Antibody mutations against a four helix bundle protein

The target is a four helix bundle protein from a Gemmatimonadaceae bacterium.

Target sequence: MADFRKLLVWQRAHEFNIRVSRVATGIRGAQYMSLRSQMARAAASIPANLVEGRRQKTDRQFATYVRISVNSSSELEYHLLTARDLGALSTREFDSLVAELEEIRRMLAGLLRTLESTAHYLAPKLEAGS

Starting antibody Fv, with heavy (HC) and light (LC) chains each numbered sequentially: VH: QVQLQQSGAELVRPGTSVKISCKASGYTFADYMLGWVKQRPGHGLEWIGDINSLVGLINYNEKFKGKATLTADTSSSTAYMQLSSLTSEDSAVYFCATVNYEGDYWGQGTTLTVSS VL: DIQMTQSSSSFSVSLGDRTTITCKASEDINKYLAWFQQKPGNAPRLLISGASTLETGVPSRFSGSGSGKDYTLSITSLQTEDVATYYCQQLNSILRTFGGGTKLEIK

Backbone model:
């Protein structure tokens, strides 16, 4: 049984990915095909990278994947904004999706701080370059 | 200032369970892992595991899986360790500890005595 | 899991002497190694992080070195307050592990 299912941020990101996929399917029109695809890809990338990160042996390696999830959350926010500004997504639905995305991002930042504080504080110090 | 305050000493019978608490103050509890360490007299330090319950990250030393259960309540900044099916081998001092960007911090220790 | 070995369980040393405590990892830990001091009745105290970084408030007679699998803690000019048990800990892996400890005693 994969341990990533115990990560609360993964649970929230997975549920959100499903929500975004349904929202994307509801955006009708061939002119929005690329937008739907990019929304779905960015939304799926958030929990997928947490799955990959959780199996890593070191805090440093795990944090690398969490950063990819954080980056994907920013990309998704841009696609949601684009969808709203093109009229494909109502302002009310956009606000709701971004509010949930912001909560997920806060949890990703918390996970990243947890992993990086241990790795950073106890890490060997590098000598300063010239 | 960072402090970790542990619950008091416990004297318990074999086969029972005990729950030790560690209350944190002086830092943002949810941002950091809180770890647990066992020390039997003359046996050194053993890492049991660590937890951050806000994100659901819990790591266990395999030796302590099934023995220790780590939980935390972020609203009260308190971590808990439950030890089950107690034997004399579980008699030890148990420490909670955390590290953040300001330093390494340890609780005062909780002495557990399992006596028939 | 990464095994940490402190080959000596105790040393008897004279005040003022230089003392070296060793710690060996079962695999390369990339200098993710900490040294702790513990006196009876107290929690451990972090002395050295990152194999060689002296923590704030730790006397300069303490130093750490090493790389790969092999690490040392050195105490120059041993003082009475340095009588304690010393532990290494690797932090390269999420599964942290301690060495068995080395107790310093006065002759």
């Amino acid at each position: 049984m994969a341990d990533f299912r115990k990560l609360l941020v993964w649970q929230r990101a997975h549920e959100f990915n499903i929500r975004v996929s349904r929202v994307a399917t509801g955006i009708r029109g061939a002119q929005y095909m690329s937008l739907r695809s990019q929304m779905a890809r960015a939304a799926a990338s958030i929990p997928a990278n947490l799955v990959e990160g959780r199996r890593q042996k070191t805090d440093r390696q795990f944090a690398t994947y969490v950063r990819i999830s954080v980056n994907s959350s920013s990309e998704l926010e841009y696609h949601l904004l684009t969808a709203r500004d093109l009229g494909a997504l109502s302002t009310r639905e956009f606000d709701s999706l971004v509010a949930e995305l912001e909560e997920i991002r806060r949890m990703l930042a918390g996970l990243l701080r947890t992993l990086e504080s241990t790795a950073h504080y106890l890490a060997p110090k590098l000598e300063a370059g010239s | 200032q960072v402090q970790l305050q542990q619950s008091g000493a416990e004297l318990v019978r074999p086969g029972t369970s005990v729950k030790i608490s560690c209350k944190a103050s002086g830092y943002t509890f949810a941002d950091y892992m809180l770890g647990w360490v066992k020390q039997r007299p003359g046996h050194g330090l053993e890492w049991i595991g660590d937890i951050n319950s806000l994100v659901g990250l819990i790591n266990y030393n395999e030796k302590f899986k099934g023995k220790a259960t780590l939980t935390a309540d972020t609203s009260s900044s308190t971590a808990y360790m439950q030890l089950s099916s107690l034997t004399s081998e579980d008699s030890a001092v148990y420490f909670c500890a955390t590290v953040n960007y300001e330093g390494d911090y340890w609780g005062q220790g909780t002495t557990l005595t399992v006596s028939s | 899991d990464i095994q940490m070995t402190q080959s000596s369980s105790s040393f008897s040393v004279s005040l003022g002497d230089r003392t070296t405590i060793t710690c060996k990892a079962s695999e390369d830990i990339n200098k993710y190694l900490a040294w702790f001091q513990q006196k009876p009745g107290n929690a451990p105290r972090l002395l050295i992080s990152g194999a060689s970084t002296l923590e704030t408030g730790v006397p300069s007679r303490f130093s750490g070195s090493g790389s790969g699998k092999d690490y040392t803690l050195s105490i120059t000019s041993l003082q009475t307050e340095d009588v304690a048990t010393y532990y290494c800990q690797q932090l390269n892996s999420i599964l942290r592990t301690f060495g068995g400890g080395t107790k310093l005693e006065i002759k």

All structures and all gains or losses in binding are computed predictions, and none has been checked by experiment.

1. What happens on mutating LC tyrosine 32 to arginine and LC serine 49 to aspartate? The tyrosine, in CDR-L1, rests against target Arg60, Ala123 and Pro124, while the framework serine has no lasting contact. Result: The mutant is predicted to bind far more weakly than its parent, the starting design, which is kept. No reliable bound structure emerges, but replacing a ring with a positive charge beside target Arg60 may be unfavorable.

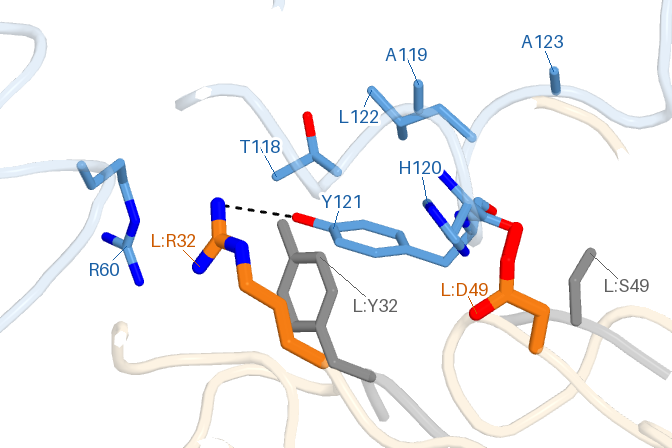
LC tyrosine 32 to arginine and serine 49 to aspartate near target Arg60 and Tyr121, with old side chains gray, new ones orange and target residues blue. Only one of the repeated predictions is pictured each time, with dashes for its possible hydrogen bonds; the text counts only contacts that most of the models share.

2. How does binding respond to changing HC methionine 33 to glutamate and HC glycine 103 to aspartate? The CDR-H1 methionine lies against target Thr114, and the CDR-H3 glycine grazes target Tyr121. Result: This mutant is predicted to bind more weakly, so the parent stays. HC Glu33 still meets target Thr114, and HC Asp103 finds no steady partner. The loss may reflect the cost of bringing unpaired negative charges into the interface.

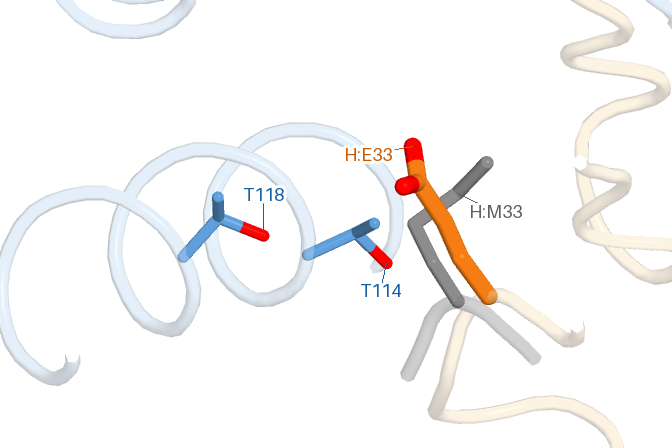
HC methionine 33 to glutamate, with target Thr114 and Thr118.

3. What follows from mutating HC leucine 57 to tyrosine and LC glycine 50 to leucine? In CDR-H2, the leucine contacts target Leu7 and Arg54; in CDR-L2, the glycine brushes target Leu122, Ala123 and Pro124. Result: The parent is retained, as the mutant is predicted to bind far more weakly. Its position on the target is uncertain. Both mutations add bulk, so crowding at either site is plausible.

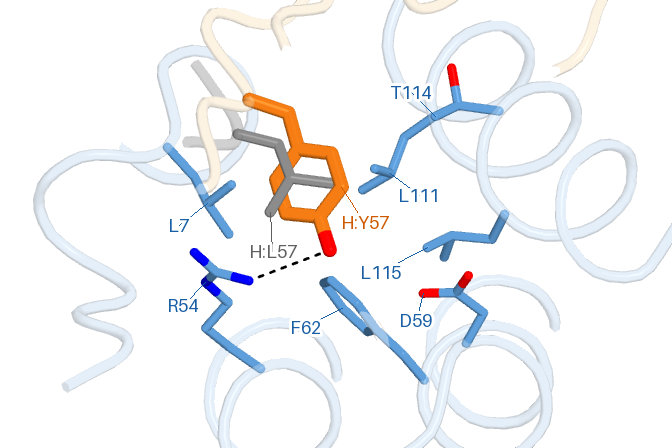
HC leucine 57 to tyrosine, with target Leu7, Arg54 and Phe62.

4. What if we change HC valine 55 to threonine, HC leucine 57 to arginine and LC glycine 50 to phenylalanine? The CDR-H2 valine touches target Leu111 and shares a backbone hydrogen bond with target Leu8. The leucine meets target Leu7 and Arg54, and the glycine skims target Leu122 through Pro124. Result: The mutant is predicted to bind far more weakly and is dropped. With no dependable complex to inspect, possible causes include added polarity against hydrophobic residues, repulsion from target Arg54 and crowding by the new ring.

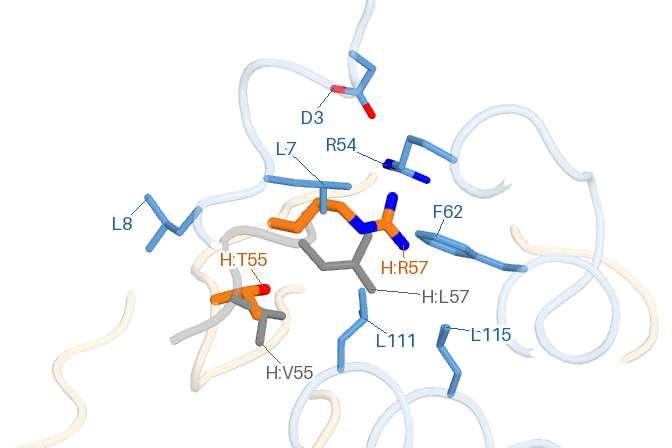
HC leucine 57 to arginine and valine 55 to threonine, overlaid on the parent's pose, with target Leu7, Leu8, Arg54 and Leu111.

5. What is the effect of mutating HC aspartate 31 to glycine and LC arginine 96 to valine? The CDR-H1 aspartate forms a salt bridge with target Arg113 and a backbone hydrogen bond to target Thr114. The CDR-L3 arginine pairs with target Asp59. Result: Predicted to bind far more weakly, this mutant leaves the parent in place. It cannot be positioned reliably. Removing both charged partners likely matters, though their separate costs are unknown.

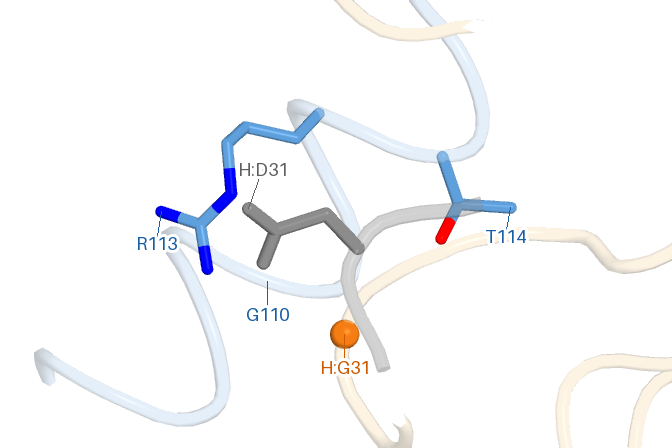
HC aspartate 31 to glycine, with target Gly110, Arg113 and Thr114.

6. How does the antibody fare on changing HC glycine 103 to methionine and LC tyrosine 32 to glutamine? The glycine lightly touches target Tyr121, and the tyrosine sits against target Arg60, Ala123 and Pro124. Result: It is predicted to bind far more weakly, and the parent stands. No clear binding arrangement appears. As in mutant 1, losing the aromatic surface may be costly, although the added methionine could also interfere.

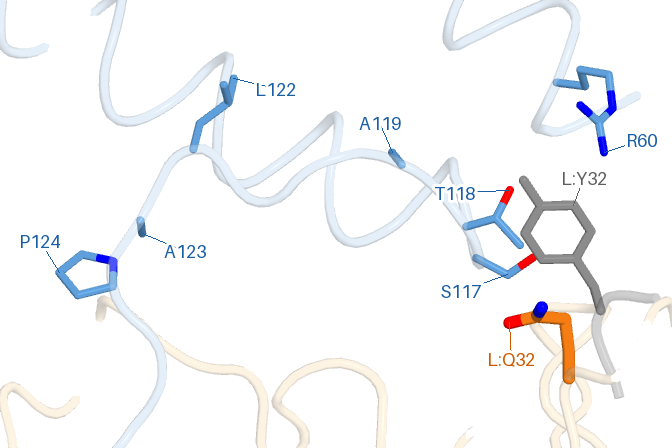
LC tyrosine 32 to glutamine, with target Arg60, Ala123 and Pro124.

7. What comes of mutating HC valine 55 to alanine and HC leucine 57 to asparagine? Together these residues cover target Leu7, Arg54 and Leu111, and the valine's backbone bonds to that of target Leu8. Result: This mutant is predicted to bind far more weakly and is set aside. Its contacts are unresolved, but smaller or more polar side chains probably cover this largely hydrophobic patch less well.

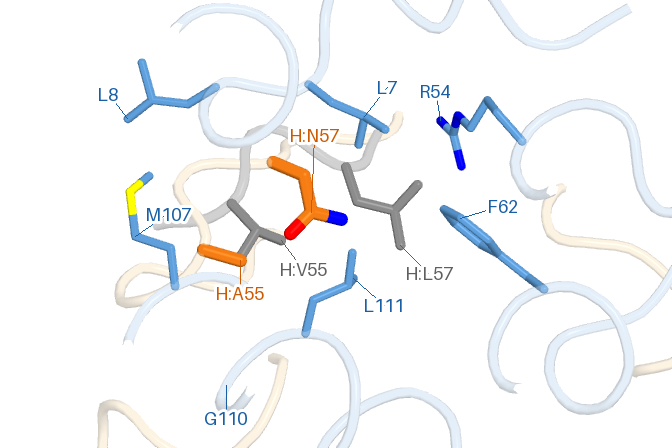
HC valine 55 to alanine and leucine 57 to asparagine, with target Leu7, Leu8, Arg54 and Leu111.

8. What happens on changing LC tyrosine 32 to proline and LC leucine 91 to methionine? The tyrosine contacts target Arg60, Ala123 and Pro124, and the CDR-L3 leucine leans on target Leu122. Result: The mutant is predicted to bind far more weakly, so the parent remains. LC Met91 keeps the leucine's contact, but LC Pro32 only grazes target Leu122 and Ala123. LC Asn92 loses its hydrogen bond to target Arg60, and LC Ile94 its contact with target Asp59, suggesting that the tyrosine helps support neighboring interactions.

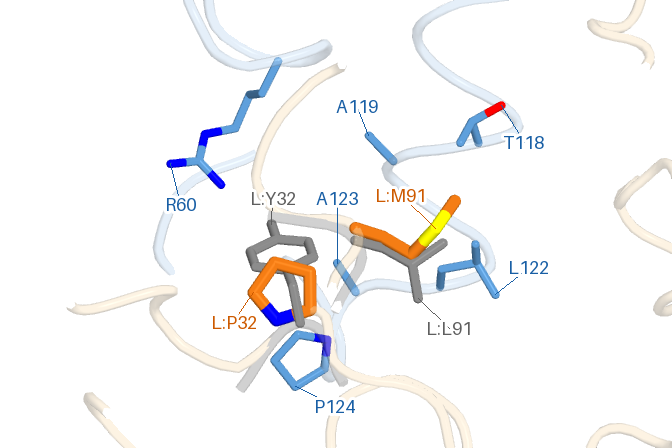
LC tyrosine 32 to proline and leucine 91 to methionine, with target Arg60, Leu122 and Ala123.

9. What follows from mutating LC asparagine 30 to glutamate and LC leucine 91 to tyrosine? The CDR-L1 asparagine just reaches target Arg60 and Pro124, while the leucine rests on target Leu122. Result: The mutant is predicted to bind more tightly and becomes the parent. LC Glu30 forms a salt bridge with target Arg60. LC Tyr91 stays against target Leu122 and adds a hydrogen bond to its backbone, while HC Asn52 gains packing against target Thr114. Either the complementary charge or the hydroxyl-bearing ring could account for the gain.

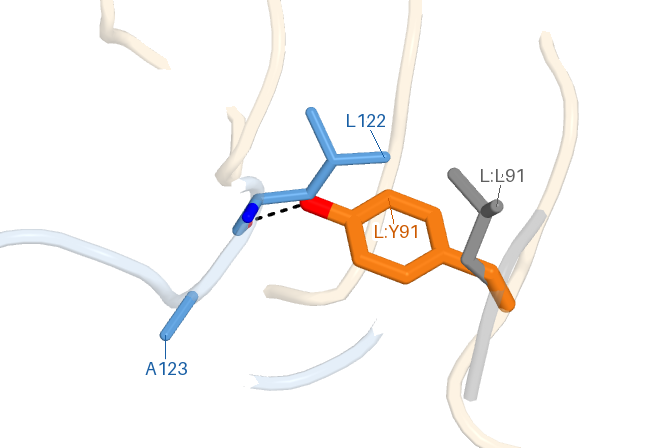
LC leucine 91 to tyrosine, with target Leu122 and Ala123.

10. How does binding respond to changing LC asparagine 92 to tyrosine and LC isoleucine 94 to leucine, both in CDR-L3? The asparagine hydrogen bonds to target Arg60. The isoleucine lies along target Lys57, Thr58 and Asp59, bonding backbone to backbone with that lysine. Result: The mutant is predicted to bind about as tightly as the parent, which is kept. LC Leu94 preserves the isoleucine's contacts. LC Tyr92 meets target Thr58 and Arg60, with a backbone hydrogen bond to the latter, but LC Glu30 loses its salt bridge. Gains and losses may cancel.

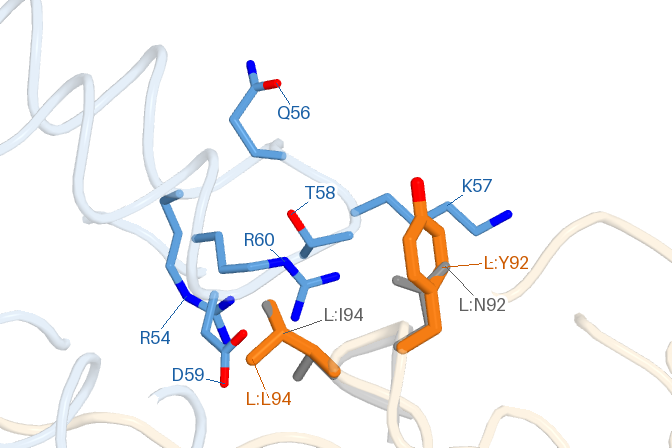
LC isoleucine 94 to leucine and asparagine 92 to tyrosine, with target Lys57 through Arg60.

11. What if we mutate HC isoleucine 58 to leucine and LC arginine 96 to alanine? The CDR-H2 isoleucine makes a backbone hydrogen bond to target Arg54, and the arginine a salt bridge with target Asp59. Result: The parent stays, because this mutant is predicted to bind far more weakly. No trustworthy complex is obtained. Since leucine can offer the same backbone bond, losing the arginine, as in mutant 5, is the likelier cause.

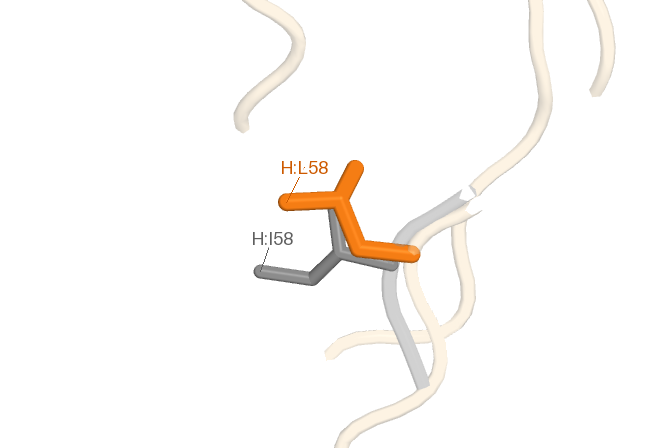
HC isoleucine 58 to leucine, with no target residue near enough to be drawn.

12. What is the effect of changing HC methionine 33 to lysine, HC serine 53 to alanine and HC aspartate 104 to glutamine? The methionine contacts target Thr114, the CDR-H2 serine brushes target Leu8, and the CDR-H3 aspartate has no persistent contact. Result: Predicted to bind more tightly, this mutant is the new parent. HC Lys33 makes a salt bridge with target Asp59 and a backbone hydrogen bond to target Thr114, while contacts at the other two sites are unchanged. Charge pairing is a plausible reason and fits the loss with glutamate in mutant 2, though neither mutant isolates this position.

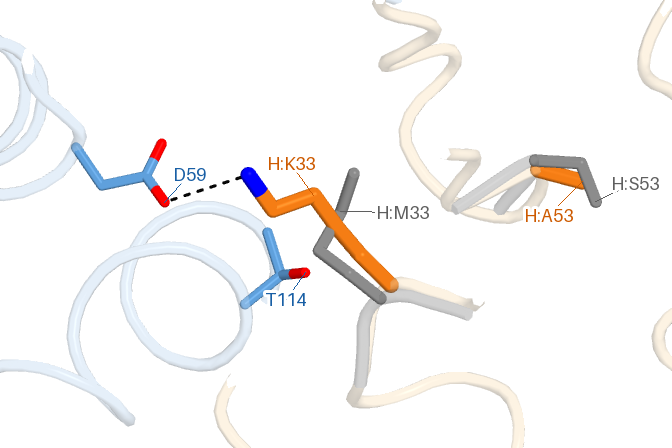
HC methionine 33 to lysine and serine 53 to alanine, with target Asp59 and Thr114.

13. What comes of mutating HC valine 55 to tyrosine, LC glutamate 30 to phenylalanine and LC lysine 31 to leucine? The valine engages target Leu8 and Leu111, the glutamate pairs with target Arg60, and the CDR-L1 lysine touches target Pro124. Result: The mutant is predicted to bind far more weakly and is discarded. The antibody shifts, placing HC Tyr55 against target Arg19 and Arg22, with a hydrogen bond to the former's backbone. LC Phe30 lands on target Leu111, Thr114 and Leu115, and LC Leu31 skims target Gly110 and Thr114. HC Asp31 loses its salt bridge and HC Leu57 its packing. Added bulk and the lost charge may disfavor the parent's orientation.

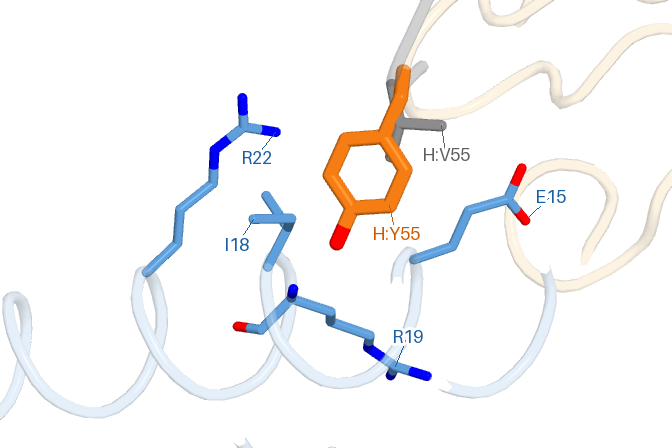
HC valine 55 to tyrosine, with the parent overlaid on the new pose beside target Glu15, Ile18, Arg19 and Arg22.

14. How does the antibody fare on changing HC asparagine 52 to leucine and LC glutamate 55 to glutamine? The CDR-H2 asparagine hydrogen bonds to target Thr114, and the CDR-L2 glutamate has no stable contact. Result: It is predicted to bind more tightly, and both mutations are kept. The antibody repositions, with HC Leu52 against target Leu111 and Thr114 and LC Gln55 grazing target Tyr121 through Ala123. HC Leu54 now meets target Gly110, and HC Val55 reaches target Val9 and Met107. HC Tyr32 and Asn100 leave target Ser117, and that asparagine loses a hydrogen bond to target Asp59. Broader hydrophobic contact may outweigh these losses.

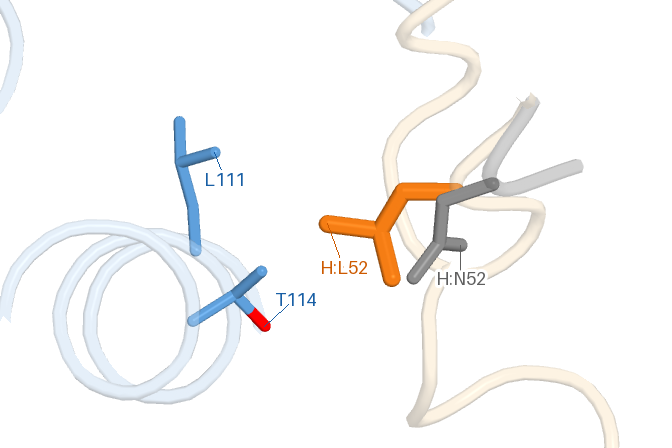
HC asparagine 52 to leucine, with target Leu111 and Thr114.

Mutant 14 is the best overall and is predicted to bind far more tightly than the starting design. It carries HC Lys33, Leu52, Ala53 and Gln104 with LC Glu30, Gln55 and Tyr91.

Final sequence: VH: QVQLQQSGAELVRPGTSVKISCKASGYTFADYKLGWVKQRPGHGLEWIGDILALVGLINYNEKFKGKATLTADTSSSTAYMQLSSLTSEDSAVYFCATVNYEGQYWGQGTTLTVSS VL: DIQMTQSSSSFSVSLGDRTTITCKASEDIEKYLAWFQQKPGNAPRLLISGASTLQTGVPSRFSGSGSGKDYTLSITSLQTEDVATYYCQQYNSILRTFGGGTKLEIK

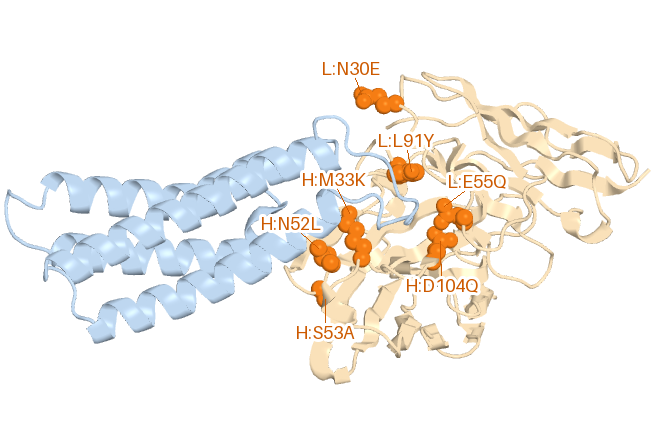
The whole final complex, with the target pale blue, the antibody pale orange and side chains that differ from the start as orange spheres.

The predictions favor aliphatic side chains at HC 52, 55 and 57 over the patch formed by target Leu7, Val9, Phe62, Met107 and Leu111. They also favor matched charges: HC Lys33 and LC Arg96 at target Asp59, and LC Glu30 at target Arg60, supported by the ring of LC Tyr32. In the final model, HC Val99 and LC Phe36, Leu46, Ser49, Gln89 and Tyr91 surround target Tyr121, suggesting a preference for a largely hydrophobic pocket with a hydrogen-bonding partner. Backbone bonds from HC Val55, HC Ile58 and LC Ile94 hold target Leu8, Arg54 and Lys57, respectively.

Although the mutations always come in combination, the predictions argue against replacing LC Tyr32 or Arg96, putting a large residue at LC 50, placing an acid at HC 33, or making HC 55 and 57 smaller, polar or aromatic.